User: The target is Ribonuclease P protein component from Flavobacteriaceae.

Target sequence: MTEKFPSAEKLKSKILIDRLFAEGRSLFKYPIKLIYIPVADKELANHKTGVSVPKRNFKKAVDRNYLKRLMREAYRKNKYLVNDNLPAYYAFMFIYTGKERISYSQVENSMIWMMKKLNEKEKNHEKSAT

Starting minibinder: DEEEEEKIKLSEEQREEIMEFLEKQREKRKKSGDKESDEIIILIQALLLEWALTNRDKTPEEFVDDYDFDFEDEDED

Backbone model:
């Protein structure tokens, strides 16, 4: 059963992984890293955004929950920067890379920078369609 | 101001590991009947790009388990 149909599933999986990483990009502005990849729009009506904190840097759940809440609030206030005029929907993963807690304004400033930068990059992508 | 943009390149071994992990995640979440399962797989895919960038000794499962993550609208009404 296992070896009669060699590689059709492997080929499809390889193609999906190659597309994932050919289109994936990252931006970094201390203490936040953003991973973004375009996703098929058939099943999405909006961007899919996550926030993440590594457990290795923050052993206490209260600290991780605090940082995730800061990133969620900053995204909610500023997501209009990425909701307009993008050619596709994206998966966004904001990753806290710092080793200590910081203020909301520091988190927000880095995330605003990232979202503006992304919008500029995708705007330039559209311009190349001449 | 520290800016960094990076395209990610994977080894064949990393590709195989990622494919196996994503399939396991998809099967696990289908068994739970969770309608959000396709959405969480998308976030895991994004997190796996960070795994690839860091060239970790960890497996994809170990890497993803080291992160506390959720959707931005977790508490949305």
């Amino acid at each position: 059963m296992t070896e009669k149909f060699p590689s059709a599933e492997k080929l499809k999986s390889k193609i999906l992984i190659d597309r994932l990483f050919a289109e994936g990009r990252s931006l970094f502005k201390y203490p936040i890293k953003l991973i973004y990849i375009p996703v098929a729009d058939k099943e999405l009506a909006n961007h899919k955004t996550g926030v993440s904190v590594p457990k290795r840097n923050f052993k206490k759940a209260v600290d991780r929950n605090y940082l995730k809440r800061l990133m969620r609030e900053a995204y909610r206030k500023n997501k209009y920067l990425v909701n307009d005029n993008l050619p596709a929907y994206y998966a966004f993963m904001f990753i806290y890379t710092g080793k200590e807690r910081i203020s909301y304004s520091q988190v927000e400033n880095s995330m605003i920078w990232m979202m503006k930068k992304l919008n500029e990059k995708e705007k330039n992508h559209e311009k190349s369609a001449t | 101001d520290e800016e960094e943009e990076e395209k990610i390149k994977l080894s064949e071994e990393q590709r195989e590991e990622i494919m196996e992990f994503l399939e396991k995640q998809r099967e696990k979440r289908k068994k739970s009947g969770d309608k959000e399962s396709d959405e969480i797989i998308i976030l895991i895919q994004a997190l796996l790009l960070e795994w690839a960038l860091t060239n970790r000794d960890k497996t994809p499962e170990e890497f993803v388990d080291d992160y506390d993550f959720d959707f931005e609208d977790e508490d949305e009404d």

Advisor: All structures and outcomes here are computed predictions, with nothing measured at the bench.

User: What does Lys7Arg + Asp68Ile do to the binder?

Advisor: It is predicted to destabilize the complex severely, and no reliable binding arrangement emerges. Asp68, in the binder's second strand, pairs its backbone with target Val53 and forms salt bridges with target Arg64 and Lys68. Isoleucine cannot supply that charge, a plausible cause, though the swaps are not separated. Arg7 retains a positive charge that originally lies near target Arg25.

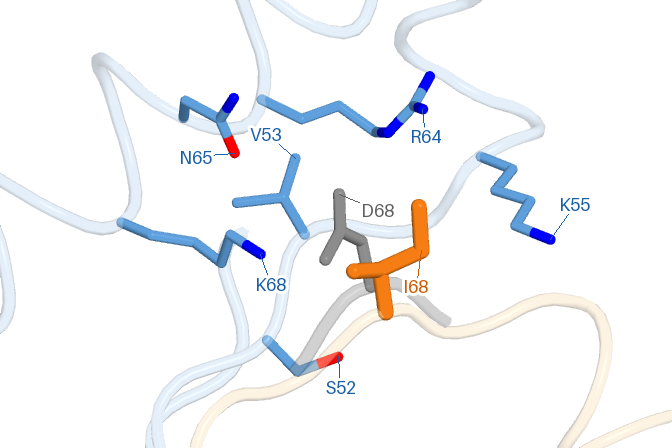
Asp68Ile near target Val53, Arg64 and Lys68, with the old side chain gray, the new one orange and target residues blue. In every panel, a dashed line is a polar contact in that particular model; the discussion ignores those that don't recur across predictions.

User: And Leu22Phe + Glu39Pro + Leu49Gln?

Advisor: These are predicted to destabilize the complex. Phe22 gains contact with target Ile17, but Pro39 loses a salt bridge to target Lys48 and may strain the binder's second helix. Gln49 hydrogen-bonds to the backbone of target Leu20, yet puts a polar group against target Phe21, Ile35 and Ile37, which probably suit leucine better.

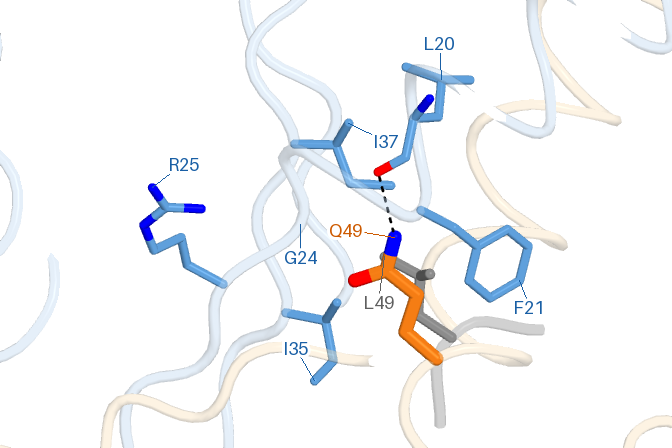
Leu49Gln among target Leu20, Phe21, Ile35 and Ile37.

User: What about Asp68Met + Asp70Trp + Phe71Ile?

Advisor: The prediction is a heavily destabilized complex, with no dependable placement of the binder. Phe71 only grazes the target, whereas the two aspartates form salt bridges with target Arg64, Lys68 and Arg72. Hydrophobic replacements likely leave that basic patch without partners.

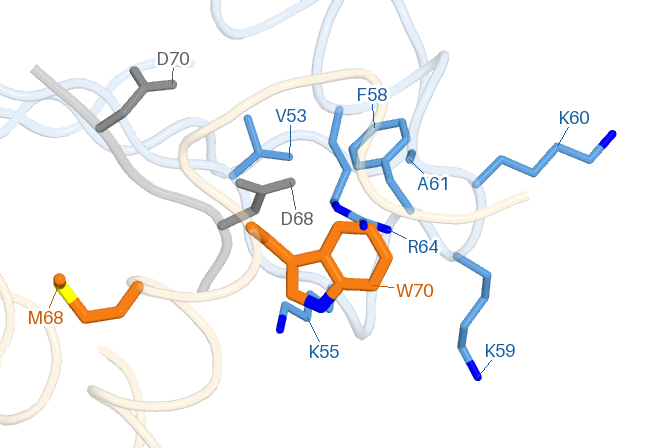
Asp70Trp and Asp68Met, overlaid on the earlier pose, near target Val53, Lys55 and Arg64.

User: How does Glu50Tyr + Asp70Glu + Glu72Met fare?

Advisor: It is predicted to stabilize the complex and becomes the template, the design that further swaps build on. Tyr50 gives up a salt bridge to target Lys33 but still lies against it and target Ile35 and Ile95, a reasonable setting for a ring. Glu70 keeps the bridges to target Lys68 and Arg72 while adding packing against target Val51 and Arg72. Met72 retains its backbone bond to target Thr49 and also reaches Arg72. Better packing may explain the shared gain.

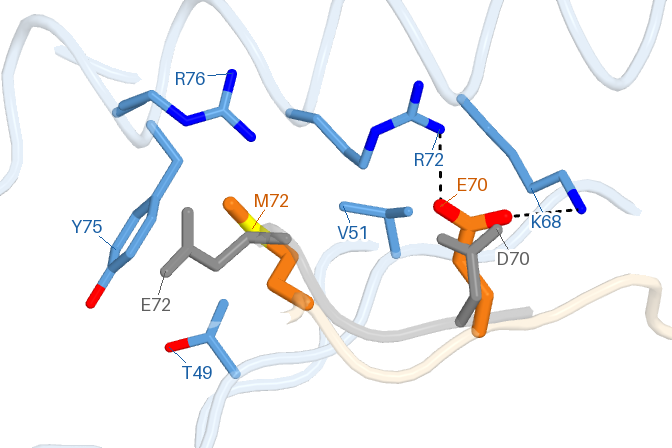
Asp70Glu and Glu72Met beside target Thr49, Val51, Lys68 and Arg72.

User: What happens with Ile42Lys + Asp68Asn + Glu70Leu?

Advisor: Sharp destabilization is predicted, with no trustworthy binding mode. Lys42 introduces charge where isoleucine brushes target Ala91. Asparagine resembles Asp68 in shape but is neutral, as is Leu70, so the strand again loses both acids facing target Arg64, Lys68 and Arg72.

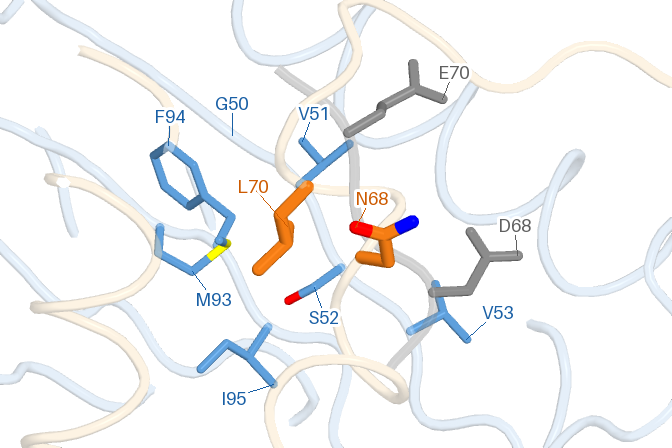
Glu70Leu and Asp68Asn, overlaid on the earlier pose, near target Val51, Ser52 and Val53.

User: And Ala46Met + Leu48Tyr?

Advisor: The pair is predicted to destabilize the complex. In the second helix, Met46 extends beyond target Ile35 and Met93 to Tyr36 and Ile37, while Tyr48 finds no lasting partner. Binder Leu49 loses target Ile37, so methionine may be crowding its neighbor.

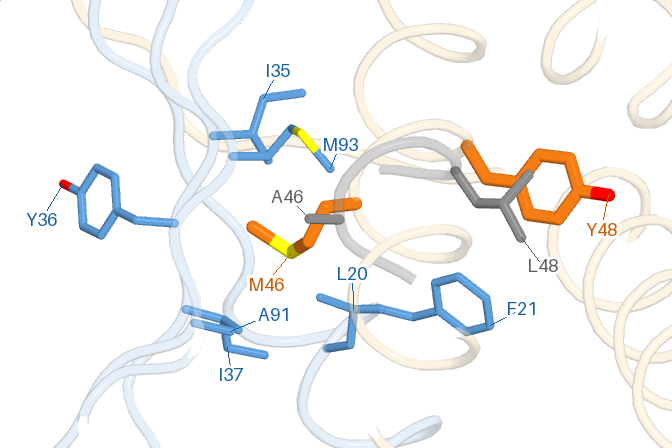
Ala46Met and Leu48Tyr with target Phe21, Ile35, Ile37 and Met93.

User: What comes of Ile8Lys + Glu39Gln + Tyr67Lys?

Advisor: This round is predicted to destabilize the complex greatly, and the binder shifts. Lys8 loses isoleucine's backbone bond and packing with target Gly24, Lys67 loses tyrosine's contact with target Pro54, and Gln39 drops a marginal contact with target Lys48. Extra lysines probably suit this basic target poorly.

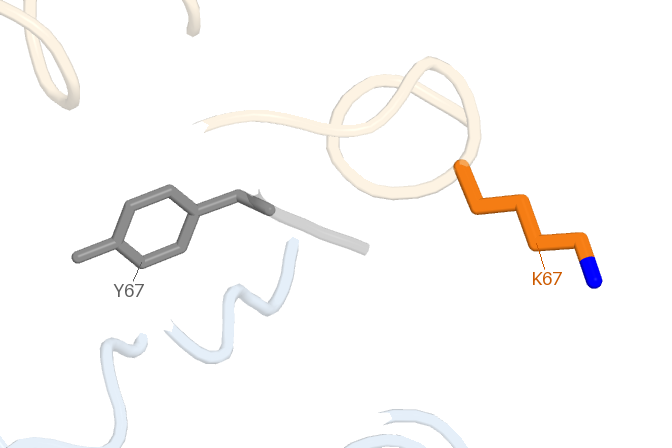
Tyr67Lys, with the old binder overlaid on the new pose and no target residue close enough to draw.

User: How about Glu6Gln + Lys7Val?

Advisor: Together they are predicted to stabilize the complex, so both enter the template. In the first strand, Gln6 gains a backbone hydrogen bond to target Ser26. Val7 still rests against target Arg25, without lysine's repelling charge. Binder Glu4 also pairs with target Phe28, suggesting a better seated strand, which valine's preference for strands could help.

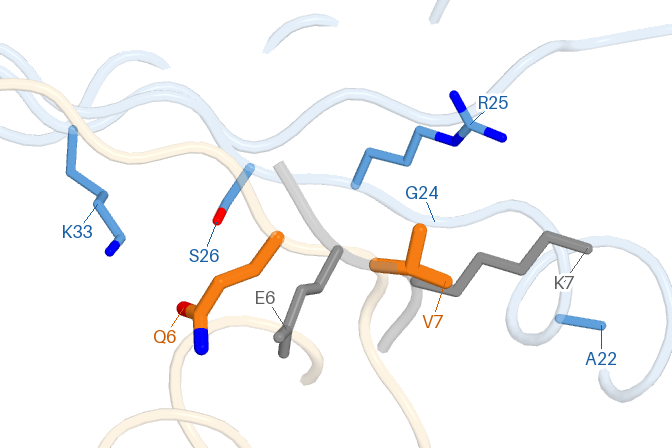
Glu6Gln and Lys7Val beside target Gly24, Arg25 and Ser26.

User: And Asp1Ser + Gln25Glu + Asp77Gln?

Advisor: The complex is predicted to be stabilized, and the template takes all three. Direct contacts do not explain it: positions 1 and 25 have no steady partner before or after, and position 77 merely moves from skimming target Arg76 to skimming target Asn46 and Lys79. An unfavorable approach between binder Arg56 and target Arg56 disappears, which may contribute.

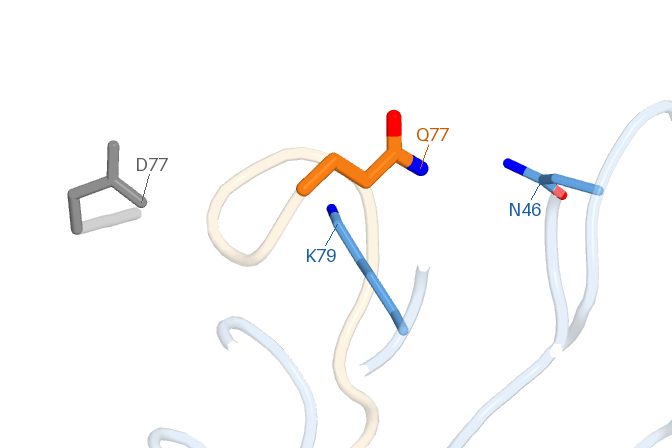
Asp77Gln, with the old binder overlaid on the new pose, near target Asn46 and Lys79.

User: What does Asp66Glu + Asp75Glu do?

Advisor: Predicted stability is about the same, so the template stays. Glu66, in the third helix, keeps the backbone bond to target Lys55 but loses aspartate's salt bridge and other contacts with target Arg56, which thus seem dispensable. Position 75 makes no steady contact either way.

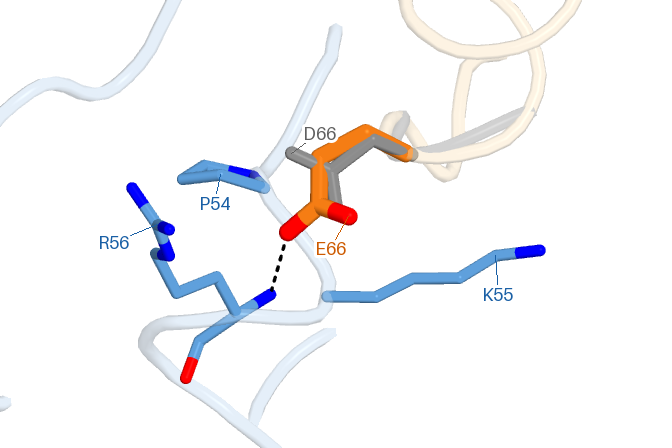
Asp66Glu beside target Pro54, Lys55 and Arg56.

User: What about Gln45Ile + Tyr67Phe?

Advisor: They are predicted to destabilize the complex. Ile45, in the second helix, keeps target Leu20 and gains Ile17 but loses Phe21 and Ile37. Phe67 holds on to target Pro54 while losing target Val53 and the hydrogen bond to target Arg56. Binder Ile8 also lets go of target Gly24. Either swap could be responsible.

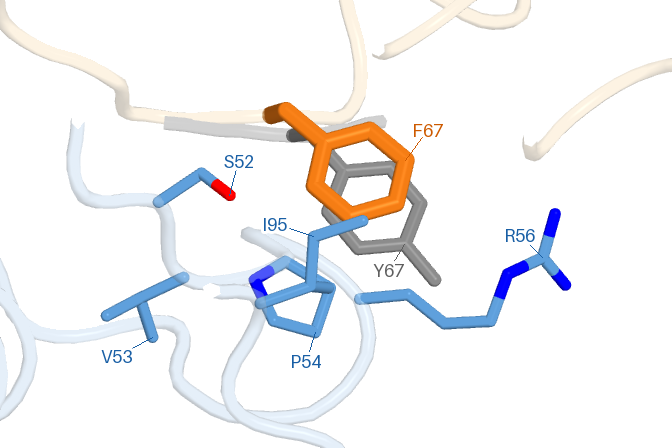
Tyr67Phe near target Val53, Pro54 and Arg56.

User: And Leu22Val + Arg26Leu?

Advisor: The predicted stability hardly moves, and neither is kept. Val22 still meets target Ile17, while Leu26 has less contact with target Ser13 than arginine does. This part of the first helix appears tolerant.

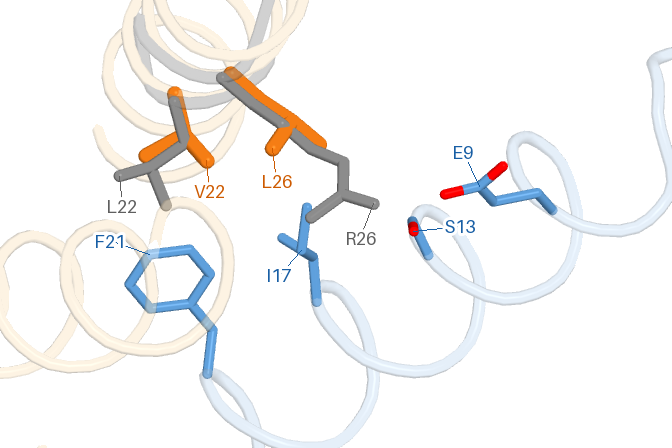
Leu22Val and Arg26Leu facing target Ser13 and Ile17.

User: How does Ile18Ala + Gln45Ile + Asp66Glu turn out?

Advisor: A large destabilization is predicted, along with a shifted binder. Ala18 still touches target Phe21 with a much smaller side chain, Ile45 has no stable contact, and Glu66 again loses target Arg56. Since Asp66Glu is tolerated earlier, the likelier cause is disturbed packing around target Phe21.

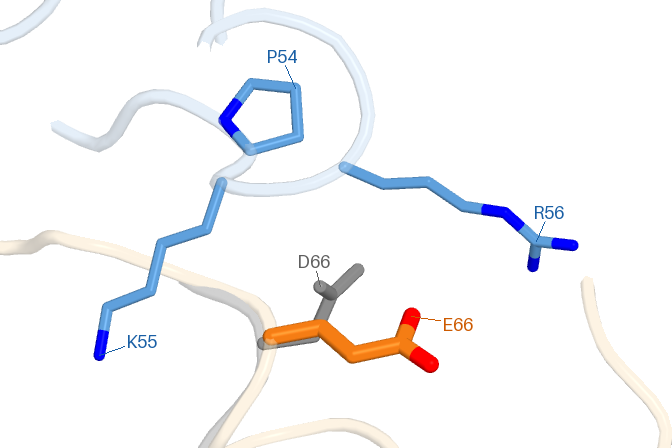
Asp66Glu next to target Pro54, Lys55 and Arg56.

User: What about Glu4Pro + Asp66Glu + Glu70Asn?

Advisor: No real change in stability is predicted, so the template stands. Pro4 loses the backbone bond to target Phe28, while Glu66 bridges to target Arg56 this time. Asn70 trades both salt bridges for a hydrogen bond to target Lys68, keeping its backbone pairing with target Val51. New contacts from binder Ser1 and Glu2 to target Tyr30 and Lys29 may compensate. Charge at 70 seems optional here, with Asp68 present.

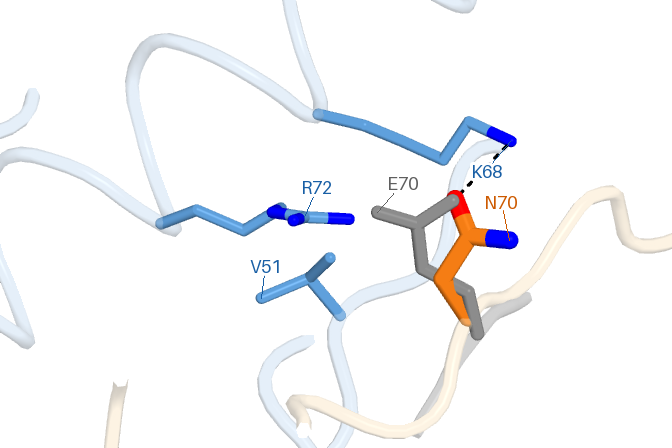
Glu70Asn beside target Val51, Lys68 and Arg72.

User: And Tyr67Phe + Glu76Asp?

Advisor: The complex is predicted to be about as stable as the template, which is retained. Phe67 again keeps only target Pro54, and the acid at 76 switches its salt bridge from target Arg72 to Arg76. Tyrosine's hydroxyl looks expendable, pointing to Gln45Ile as the likelier problem in the earlier pair.

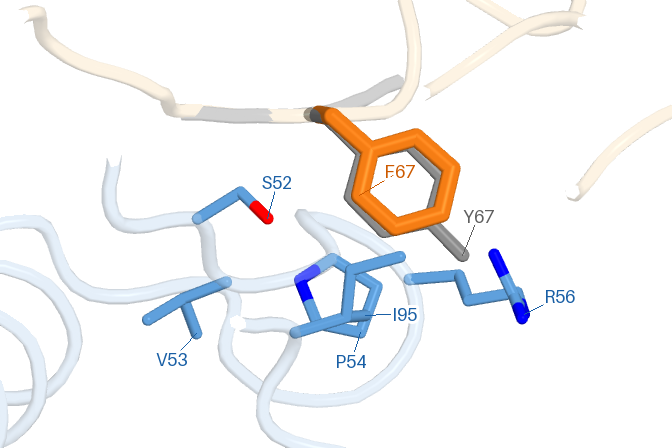
Tyr67Phe alongside target Val53, Pro54 and Arg56.

User: What does Gln6Ile + Glu23Arg + Asp75Glu do?

Advisor: It leaves predicted stability essentially unchanged and is not carried forward. Ile6 preserves the bond to target Ser26, which uses the backbone and so need not depend on glutamine. Arg23 loses faint contacts with target Lys10 and Ile17, and position 75 remains without a partner.

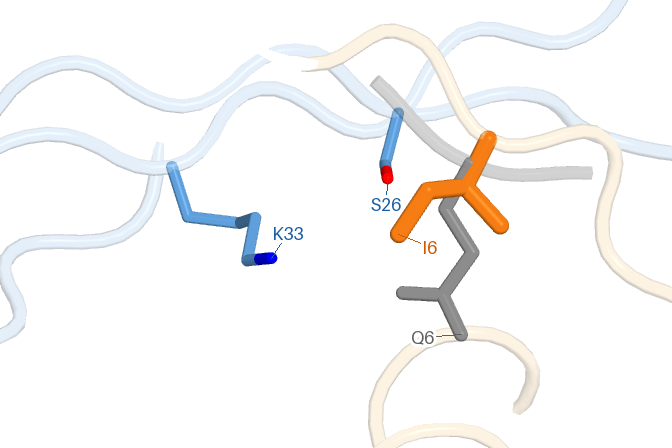
Gln6Ile near target Ser26 and Lys33.

User: Which design is best overall?

Advisor: The template carrying Asp1Ser + Glu6Gln + Lys7Val + Gln25Glu + Glu50Tyr + Asp70Glu + Glu72Met + Asp77Gln. It is predicted to form a far more stable complex than the start, with a confidently modelled interface.

Its sequence: SEEEEQVIKLSEEQREEIMEFLEKEREKRKKSGDKESDEIIILIQALLLYWALTNRDKTPEEFVDDYDFEFMDEDEQ

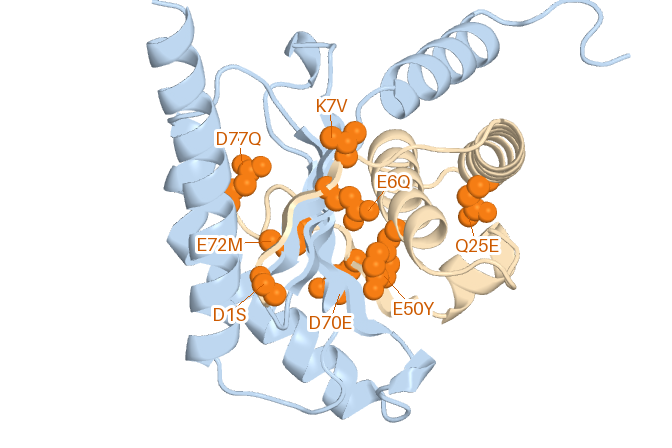
The final complex, with the target pale blue, the binder pale orange and side chains that differ from the start as orange spheres.

User: What does this target want from a binder?

Advisor: The predictions favor two strands pairing with the target's backbone and helices covering its hydrophobic face, though the grouped swaps make individual roles inferences.

Along binder positions 66 to 72, they favor aspartate at 68 for target Arg64 and Lys68, an aromatic ring at 67 against target Pro54, an acidic or polar side chain at 70, and methionine at 72 by target Tyr75. Along the first strand, they favor uncharged residues at 6 and 7, with Val7 against target Arg25, followed by Ile8 at target Gly24.

In the helices, the preferred set is Ile18, Gln45 and Leu49 around target Phe21, small Ala46 against target Ile35, and Tyr50 over target Ile35 and Ile95. Positions 22, 26, 66 and 75 appear more forgiving.

The predictions argue against removing the charge at 68, placing lysine at 8, 42 or 67, putting proline in the second helix, making 49 polar, or forcing isoleucine into 45 or extra bulk into 46.